# Side-chain changes in a nanobody against the BRPF3 bromodomain

The nanobody covers a patch of loops and adjoining helices on the bromodomain of human bromodomain and PHD finger-containing protein 3 (BRPF3), where aliphatic and aromatic side chains lie among polar and charged ones. Every structure and outcome here is computed, and none comes from measurement.

Target sequence: LELMPFNVLLRTTLDLLQEKDPAHIFAEPVNLSEVPDYLEFISKPMDFSTMRRKLESHLYRTLEEFEEDFNLIVTNCMKYNAKDTIFHRAAVRLRDLGGAILRHA

Starting nanobody: EVQLVESGGGVVQPGGSLRLSCAASGFTFSKSAMSWVRQAPGKGPEWVSSIIGKEAFTMYADSVKGRFTISRDNSKNTLYLQMNSLRPEDTALYYCAKDRRGPEGLERSSQGTLVTVSS

Structure prediction before any mutation:
């Protein structure tokens, strides 16, 4: 894995991260018609489909830029959603499992 | 208009089992994430379990893993909690709740169903 081209490494990592979202909570952008106040709380929305589009467009130049977007998926969800919801709990779970994946990338 | 009615609580000896039901109306049940929450006397609410979809994704509090099973029947608009190997510390008022996005949190009824585990 360490000898792979950078974008192949990122694609592999993104696939592993997305496998930790079996409910597809983070697969697509938050639907603003369902949550019209979302942008009042969240300045930079992020989701796996947006990350994949950026990856395939070669917009990630460093691992840090990739990790920043993944962290946005998690932190946006934890910021917007109350702690007692499954959405917040799923974000905590993704943060923890994704952290382990990123440490080995 | 969200209406959630719990049933199935009662008194049971330690090691026993109960199955709780939650009849839902006033929203599209099949598309909603649902949770069980309990509140023991003198304590704050404690999350128990959640389900998204038709068992596509379930989560449990550590204190109930392996003993409790959340499930749903979308044709009956009903959420279930199967509770096995019950312990005195499971004694609580149990309610179901509709999960929702945003800062206001779970949407639950005020009723609940009482589970008492004692010898």
């Amino acid at each position: 894995l360490e000898l792979m081209p950078f974008n192949v490494l990122l694609r592999t990592t993104l696939d592993l991260l997305q496998e930790k979202d079996p409910a597809h909570i983070f697969a697509e952008p938050v639907n603003l018609s369902e949550v019209p106040d979302y942008l009042e709380f969240i300045s930079k929305p992020m989701d796996f489909s947006t990350m994949r589009r950026k990856l395939e467009s070669h917009l990630y130049r460093t691992l840090e830029e990739f990790e920043e977007d993944f962290n946005l998926i998690v932190t946006n969800c934890m910021k917007y959603n109350a702690k007692d919801t499954i959405f917040h709990r799923a974000a905590v779970r993704l943060r923890d499992l994704g952290g382990a994946i990123l440490r080995h990338a | 208009e969200v209406q959630l009615v719990e049933s199935g609580g009662g008194v049971v000896q330690p090691g026993g089992s109960l199955r709780l039901s939650c009849a839902a109306s006033g929203f599209t049940f099949s598309k909603s994430a649902m949770s069980w929450v309990r509140q023991a006397p003198g304590k704050g609410p404690e999350w128990v379990s959640s389900i998204i979809g038709k068992e596509a994704f379930t989560m449990y509090a550590d204190s109930v893993k392996g003993r409790f099973t959340i499930s749903r029947d979308n044709s009956k608009n009903t959420l279930y909690l199967q509770m096995n190997s019950l312990r005195p510390e499971d004694t609580a008022l149990y309610y179901c709740a509709k999960d929702r996005r945003g800062p206001e949190g779970l949407e639950r009824s005020s009723q609940g169903t009482l589970v008492t585990v004692s010898s």

Numbering runs sequentially along each chain, without an antibody scheme. The nanobody's binding loops are CDR1, CDR2 and CDR3. Each candidate is made from, and compared with, the best design so far, called the incumbent.

## 1. Positions 102, 103 and 105

In CDR3, the backbone of Gly102 hydrogen-bonds to target Asn81 and Ala82, while Pro103 and Gly105 only graze the target. Would tyrosine in place of Gly102, valine in place of Pro103 and leucine in place of Gly105 strengthen the nanobody's grip?

Prediction: No, the modelled grip is far weaker, and the starting design stays. The nanobody cannot be placed reliably. Added bulk may disrupt the loop's fit, but no single change can be blamed.

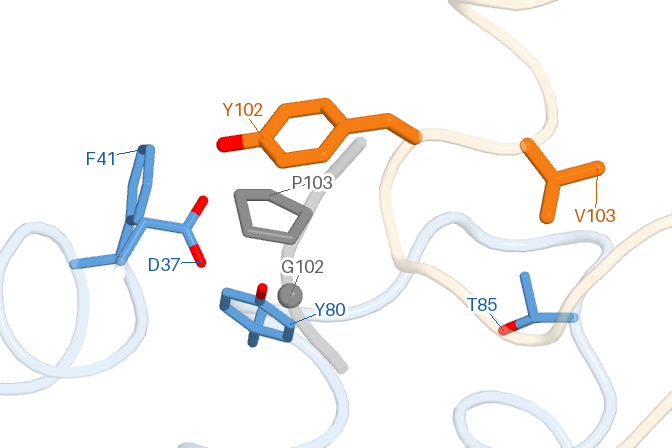
Tyrosine and valine (orange) in place of Gly102 and Pro103 (gray), with the old binder overlaid on the new pose and target Asp37, Phe41, Tyr80 and Thr85 in blue. The close-ups each come from a single predicted structure, whose polar contacts are dashed; the text follows the consensus of the predictions, so the two can differ.

## 2. Position 101

Arg101 of CDR3 lies against target Val35 and Phe87. Is threonine in its place good or bad for binding?

Prediction: Good, though the computed gain is slight, and this becomes the incumbent. Threonine keeps the contact with target Phe87 and loses Val35. A short, uncharged side chain may be less costly to hold beside these hydrophobic residues.

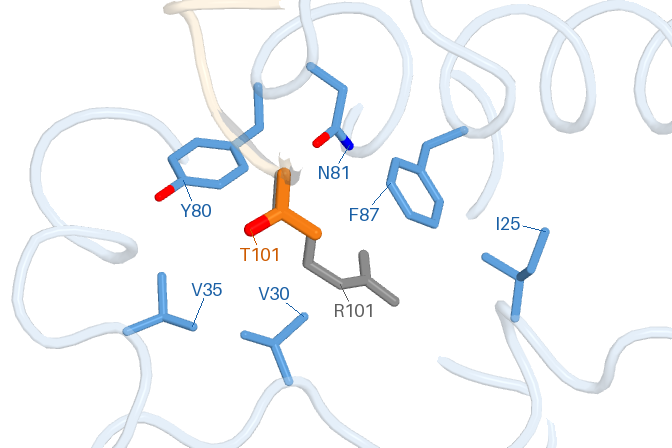
Threonine in place of Arg101, with target Val30, Val35 and Phe87.

## 3. Position 102

The nanobody's Gly102 bonds through its backbone to target Asn81 and Ala82. Is serine in its place enhancing, neutral or detrimental to affinity?

Prediction: Detrimental to expected affinity, so the incumbent stays. Both hydrogen bonds survive, and contacts appear elsewhere, including nanobody Pro103 with target Phe41. The contacts do not explain the decline.

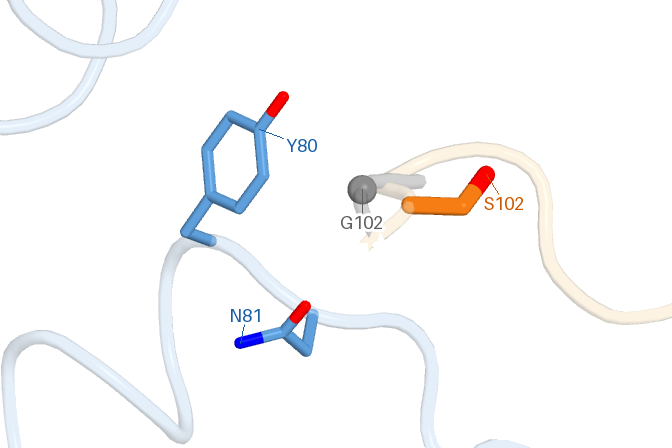
Serine in place of Gly102, with target Tyr80 and Asn81.

## 4. Position 100

Arg100 of CDR3 only brushes target Thr85 and Phe87. Which way does binding move with glutamate in its place?

Prediction: Nowhere; modelled binding stays about level, and the change is not kept. Glutamate is equally peripheral, which may be why reversing the charge matters little. Nanobody Thr101 gains a hydrogen bond to target Asn81 without evident benefit.

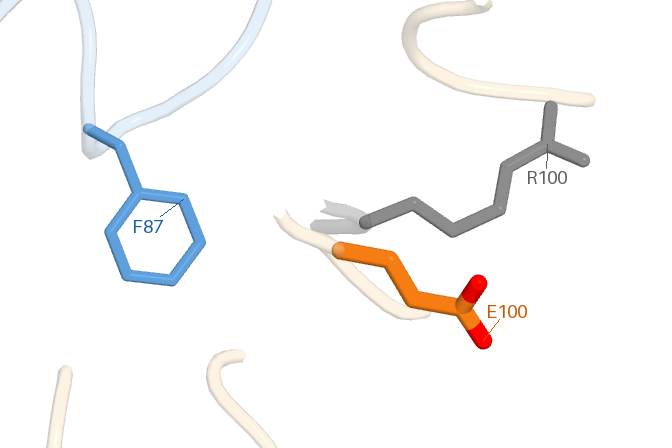
Glutamate in place of Arg100, with target Phe87.

## 5. Positions 52, 101 and 105

Ile52 of CDR2 nestles against target Ala23, Ile25 and Ile86. In CDR3, Thr101 meets target Phe87 and Gly105 skims the surface. Would methionine in place of Ile52, leucine in place of Thr101 and lysine in place of Gly105 tighten the grip?

Prediction: No, the predicted grip weakens, and none is kept. Leucine adds target Val35 and Tyr80, and lysine makes little contact. Methionine keeps target Ile86 but trades Ala23 and Ile25 for Phe87. That trade may outweigh the gains, though the effects cannot be separated.

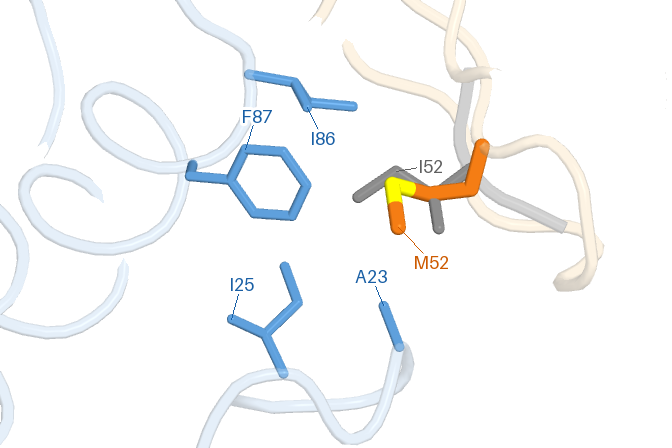
Methionine in place of Ile52, with target Ala23, Ile25, Ile86 and Phe87.

## 6. Position 103

Pro103 of CDR3 makes glancing contact with target Tyr80 and Ala82. Good or bad for binding: methionine in its place?

Prediction: Bad, by a large computed margin, so proline stays. Methionine rests on target Phe41 and Tyr80 and forms a backbone hydrogen bond with the latter, while nanobody Met59 loses target Arg93. Proline's ring restricts the backbone, which may be worth more than the added contacts.

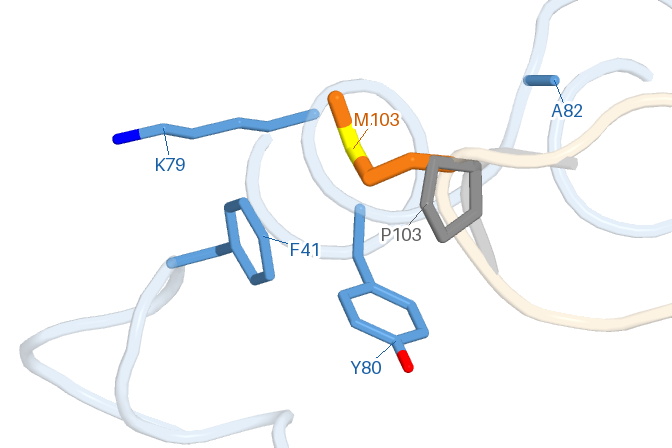
Methionine in place of Pro103, with target Phe41, Tyr80 and Ala82.

## 7. Positions 99, 100 and 101

In CDR3, Asp99 contacts target Ile86 and hydrogen-bonds to its backbone, Arg100 is peripheral, and Thr101 meets target Phe87. Are glutamine in place of Asp99 and isoleucine in place of both Arg100 and Thr101 together enhancing, neutral or detrimental?

Prediction: Strongly detrimental to modelled affinity, and the incumbent stands. No dependable bound arrangement emerges. Losing aspartate, a good acceptor for a backbone NH, is a plausible cause, but it is not tested alone.

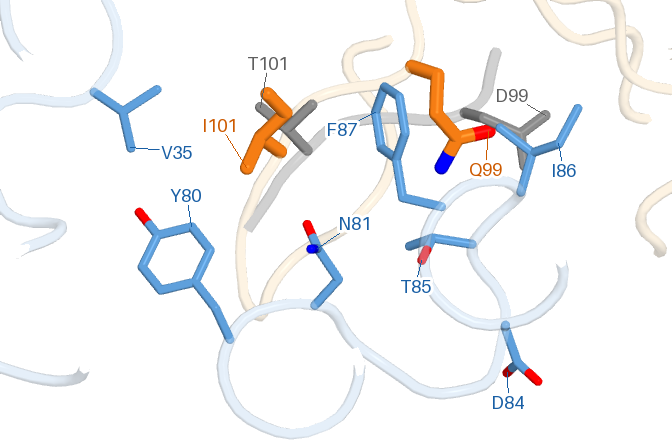
Glutamine in place of Asp99 and isoleucine in place of Thr101, with target Thr85, Ile86 and Phe87.

## 8. Position 106

Leu106 of CDR3 leans on target Asp84 and hydrogen-bonds to it through its own backbone. In which direction does binding move with glutamate in place of Leu106?

Prediction: Expected binding moves steeply downward, so leucine stays. The complex is too uncertain to assign contacts. Repulsion between glutamate and the acidic target Asp84 is a likely reason, along with lost packing.

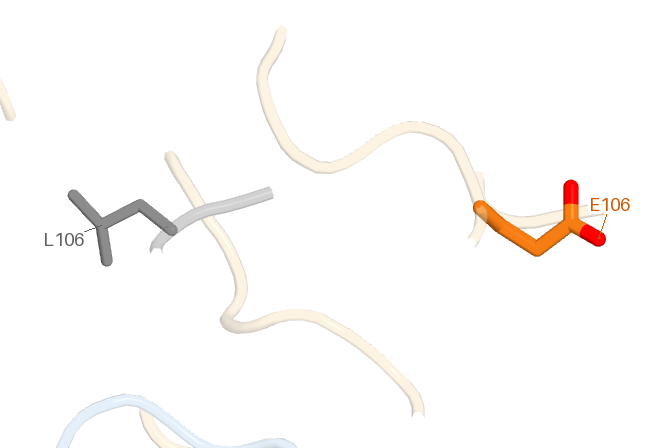
Glutamate in place of Leu106, with the old binder overlaid on the new pose and no target residue near enough to draw.

## 9. Position 52

The nanobody's Ile52 covers target Ala23, Ile25 and Ile86. Would aspartate in its place strengthen the grip?

Prediction: No, the computed grip is much weaker, and isoleucine stays. Aspartate scarcely reaches target Ile86, and nanobody Leu106 loses its hydrogen bond to target Asp84. This nonpolar patch probably offers a carboxylate nothing to replace the water it must shed.

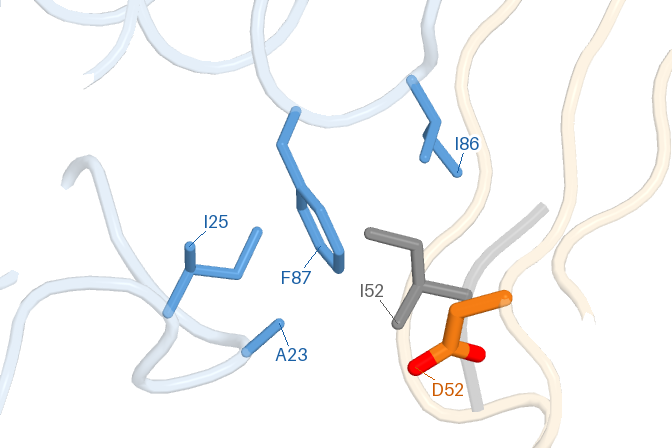
Aspartate in place of Ile52, with target Ala23, Ile25 and Ile86.

## 10. Position 33

Ala33 of CDR1 lightly touches target Ile86 and Phe87. Is phenylalanine in its place good or bad for binding?

Prediction: Very bad for modelled binding, so alanine stays. No trustworthy placement is found. Although the neighbours are hydrophobic, the space is probably too small for a ring.

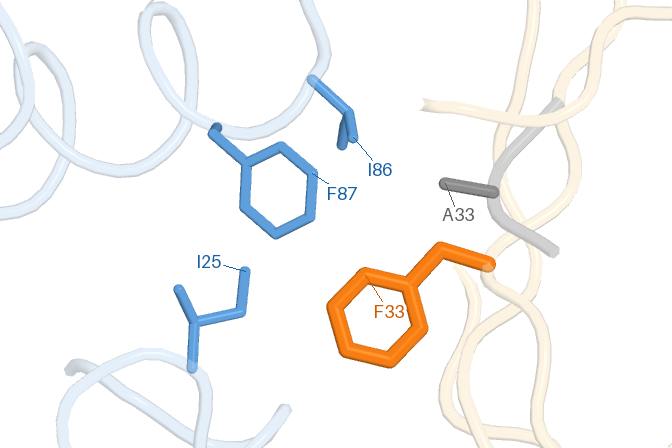
Phenylalanine in place of Ala33, with target Ile25, Ile86 and Phe87.

## 11. Position 50

Ser50, at the base of CDR2, sits against target Ile86. Does arginine in its place count as enhancing, neutral or detrimental?

Prediction: Severely detrimental to predicted affinity, and serine stays. The nanobody's position becomes uncertain. A long, charged side chain presumably cannot fit where serine meets the target's isoleucine.

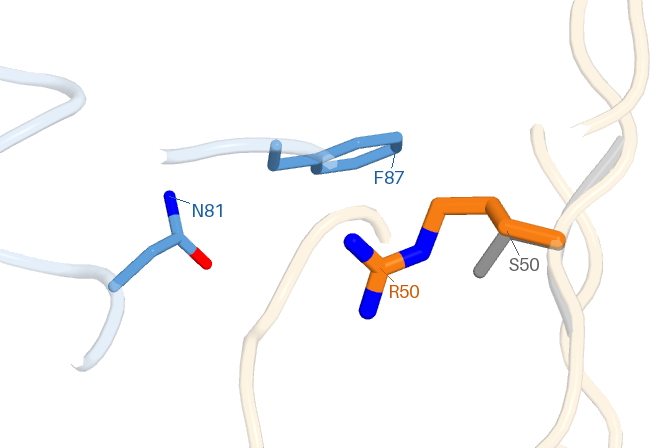
Arginine in place of Ser50, with the old binder overlaid on the new pose and target Asn81 and Phe87 drawn.

## 12. Position 104

Glu104 of CDR3 has only marginal contact with target Ala82. Which way does binding move with leucine in its place?

Prediction: Computed binding moves upward, and this design, carrying Thr101 and Leu104, becomes the incumbent. Leucine is just as loosely engaged with target Ala82, so direct contact does not explain the gain. Removing a charge or altering the loop's preferred shape might contribute.

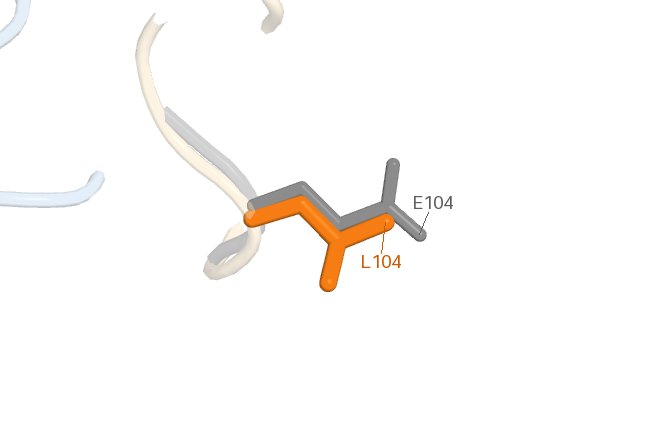
Leucine in place of Glu104, with no target residue near enough to draw.

## 13. Positions 100, 101 and 102

In CDR3, Arg100 skirts the surface, Thr101 meets target Phe87, and Gly102 bonds to target Asn81 and Ala82. Would glutamate in place of Arg100, arginine in place of Thr101 and serine in place of Gly102 strengthen the grip?

Prediction: Yes, the modelled grip strengthens, and all three enter the incumbent. Arginine spans target Val30, Val35 and Phe87 and hydrogen-bonds to the backbone of target Ile25. Serine keeps both backbone bonds, and glutamate remains peripheral. None of these residues is favored in the earlier single comparisons, so they may depend on one another or on nanobody Leu104.

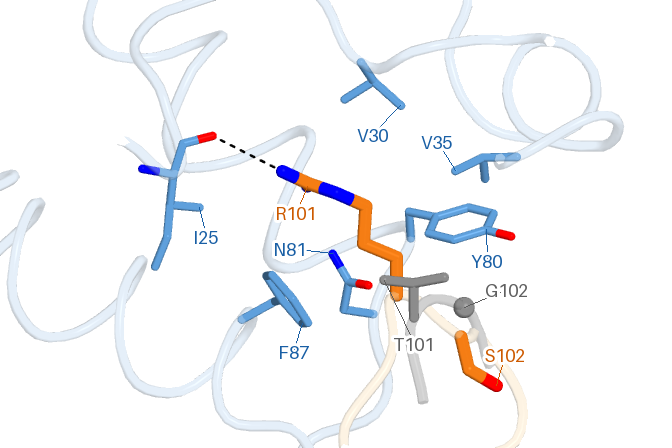
Arginine in place of Thr101 and serine in place of Gly102, with target Ile25, Val30, Val35, Asn81 and Phe87.

## 14. Position 102

The backbone of nanobody Ser102 bonds to target Asn81 and Ala82. Good or bad for binding: glycine in its place?

Prediction: Bad, with a large expected loss, so serine stays. Both bonds persist, but nanobody Arg101 leaves target Val30 and Val35, and nanobody Pro103 leaves target Phe41. Serine, being less flexible than glycine, may steady this version of the loop. Since it hurts in candidate 3, its value appears to depend on its neighbours.

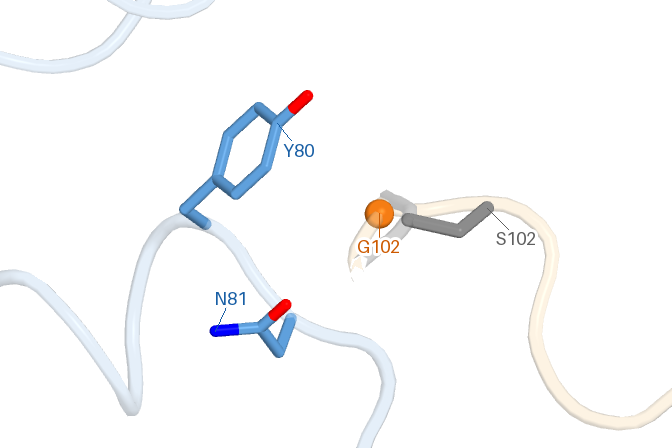
Glycine in place of Ser102, with target Tyr80 and Asn81.

## What this target wants

The best design is candidate 13, predicted to bind far better than the start. It differs by Glu100, Ser102 and Leu104, and its interface is modelled with confidence.

Final nanobody: EVQLVESGGGVVQPGGSLRLSCAASGFTFSKSAMSWVRQAPGKGPEWVSSIIGKEAFTMYADSVKGRFTISRDNSKNTLYLQMNSLRPEDTALYYCAKDERSPLGLERSSQGTLVTVSS

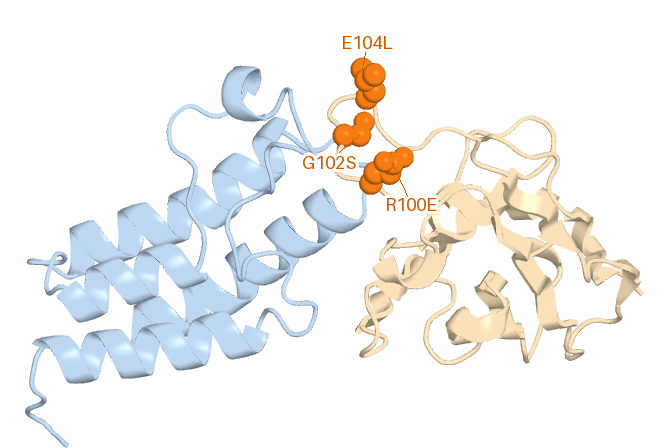
The final complex, with the target pale blue, the nanobody pale orange and side chains that differ from the start as orange spheres.

The predictions favor a close fit around target Ile86: small nanobody residues at 33 and 50, hydrophobic isoleucine at 52, and probably aspartate at 99 to bond with the target backbone. Nanobody Trp47, Phe57 and Met59 together cover target Pro22, Ala23, Arg89 and Arg93, though alternatives there are untested.

In CDR3, they favor Arg101 accompanied by Ser102, proline at 103 against target Phe41 and Tyr80, leucine over glutamate at 104, and Leu106 beside target Asp84. Nanobody position 100 appears to accept either charge.

They disfavor bulk at nanobody positions 33 and 50, negative charge at 52 and 106, methionine at 103, and glycine at 102 in the final loop. Extra contacts alone do not ensure better predicted binding, and neighbouring CDR3 residues are best judged together.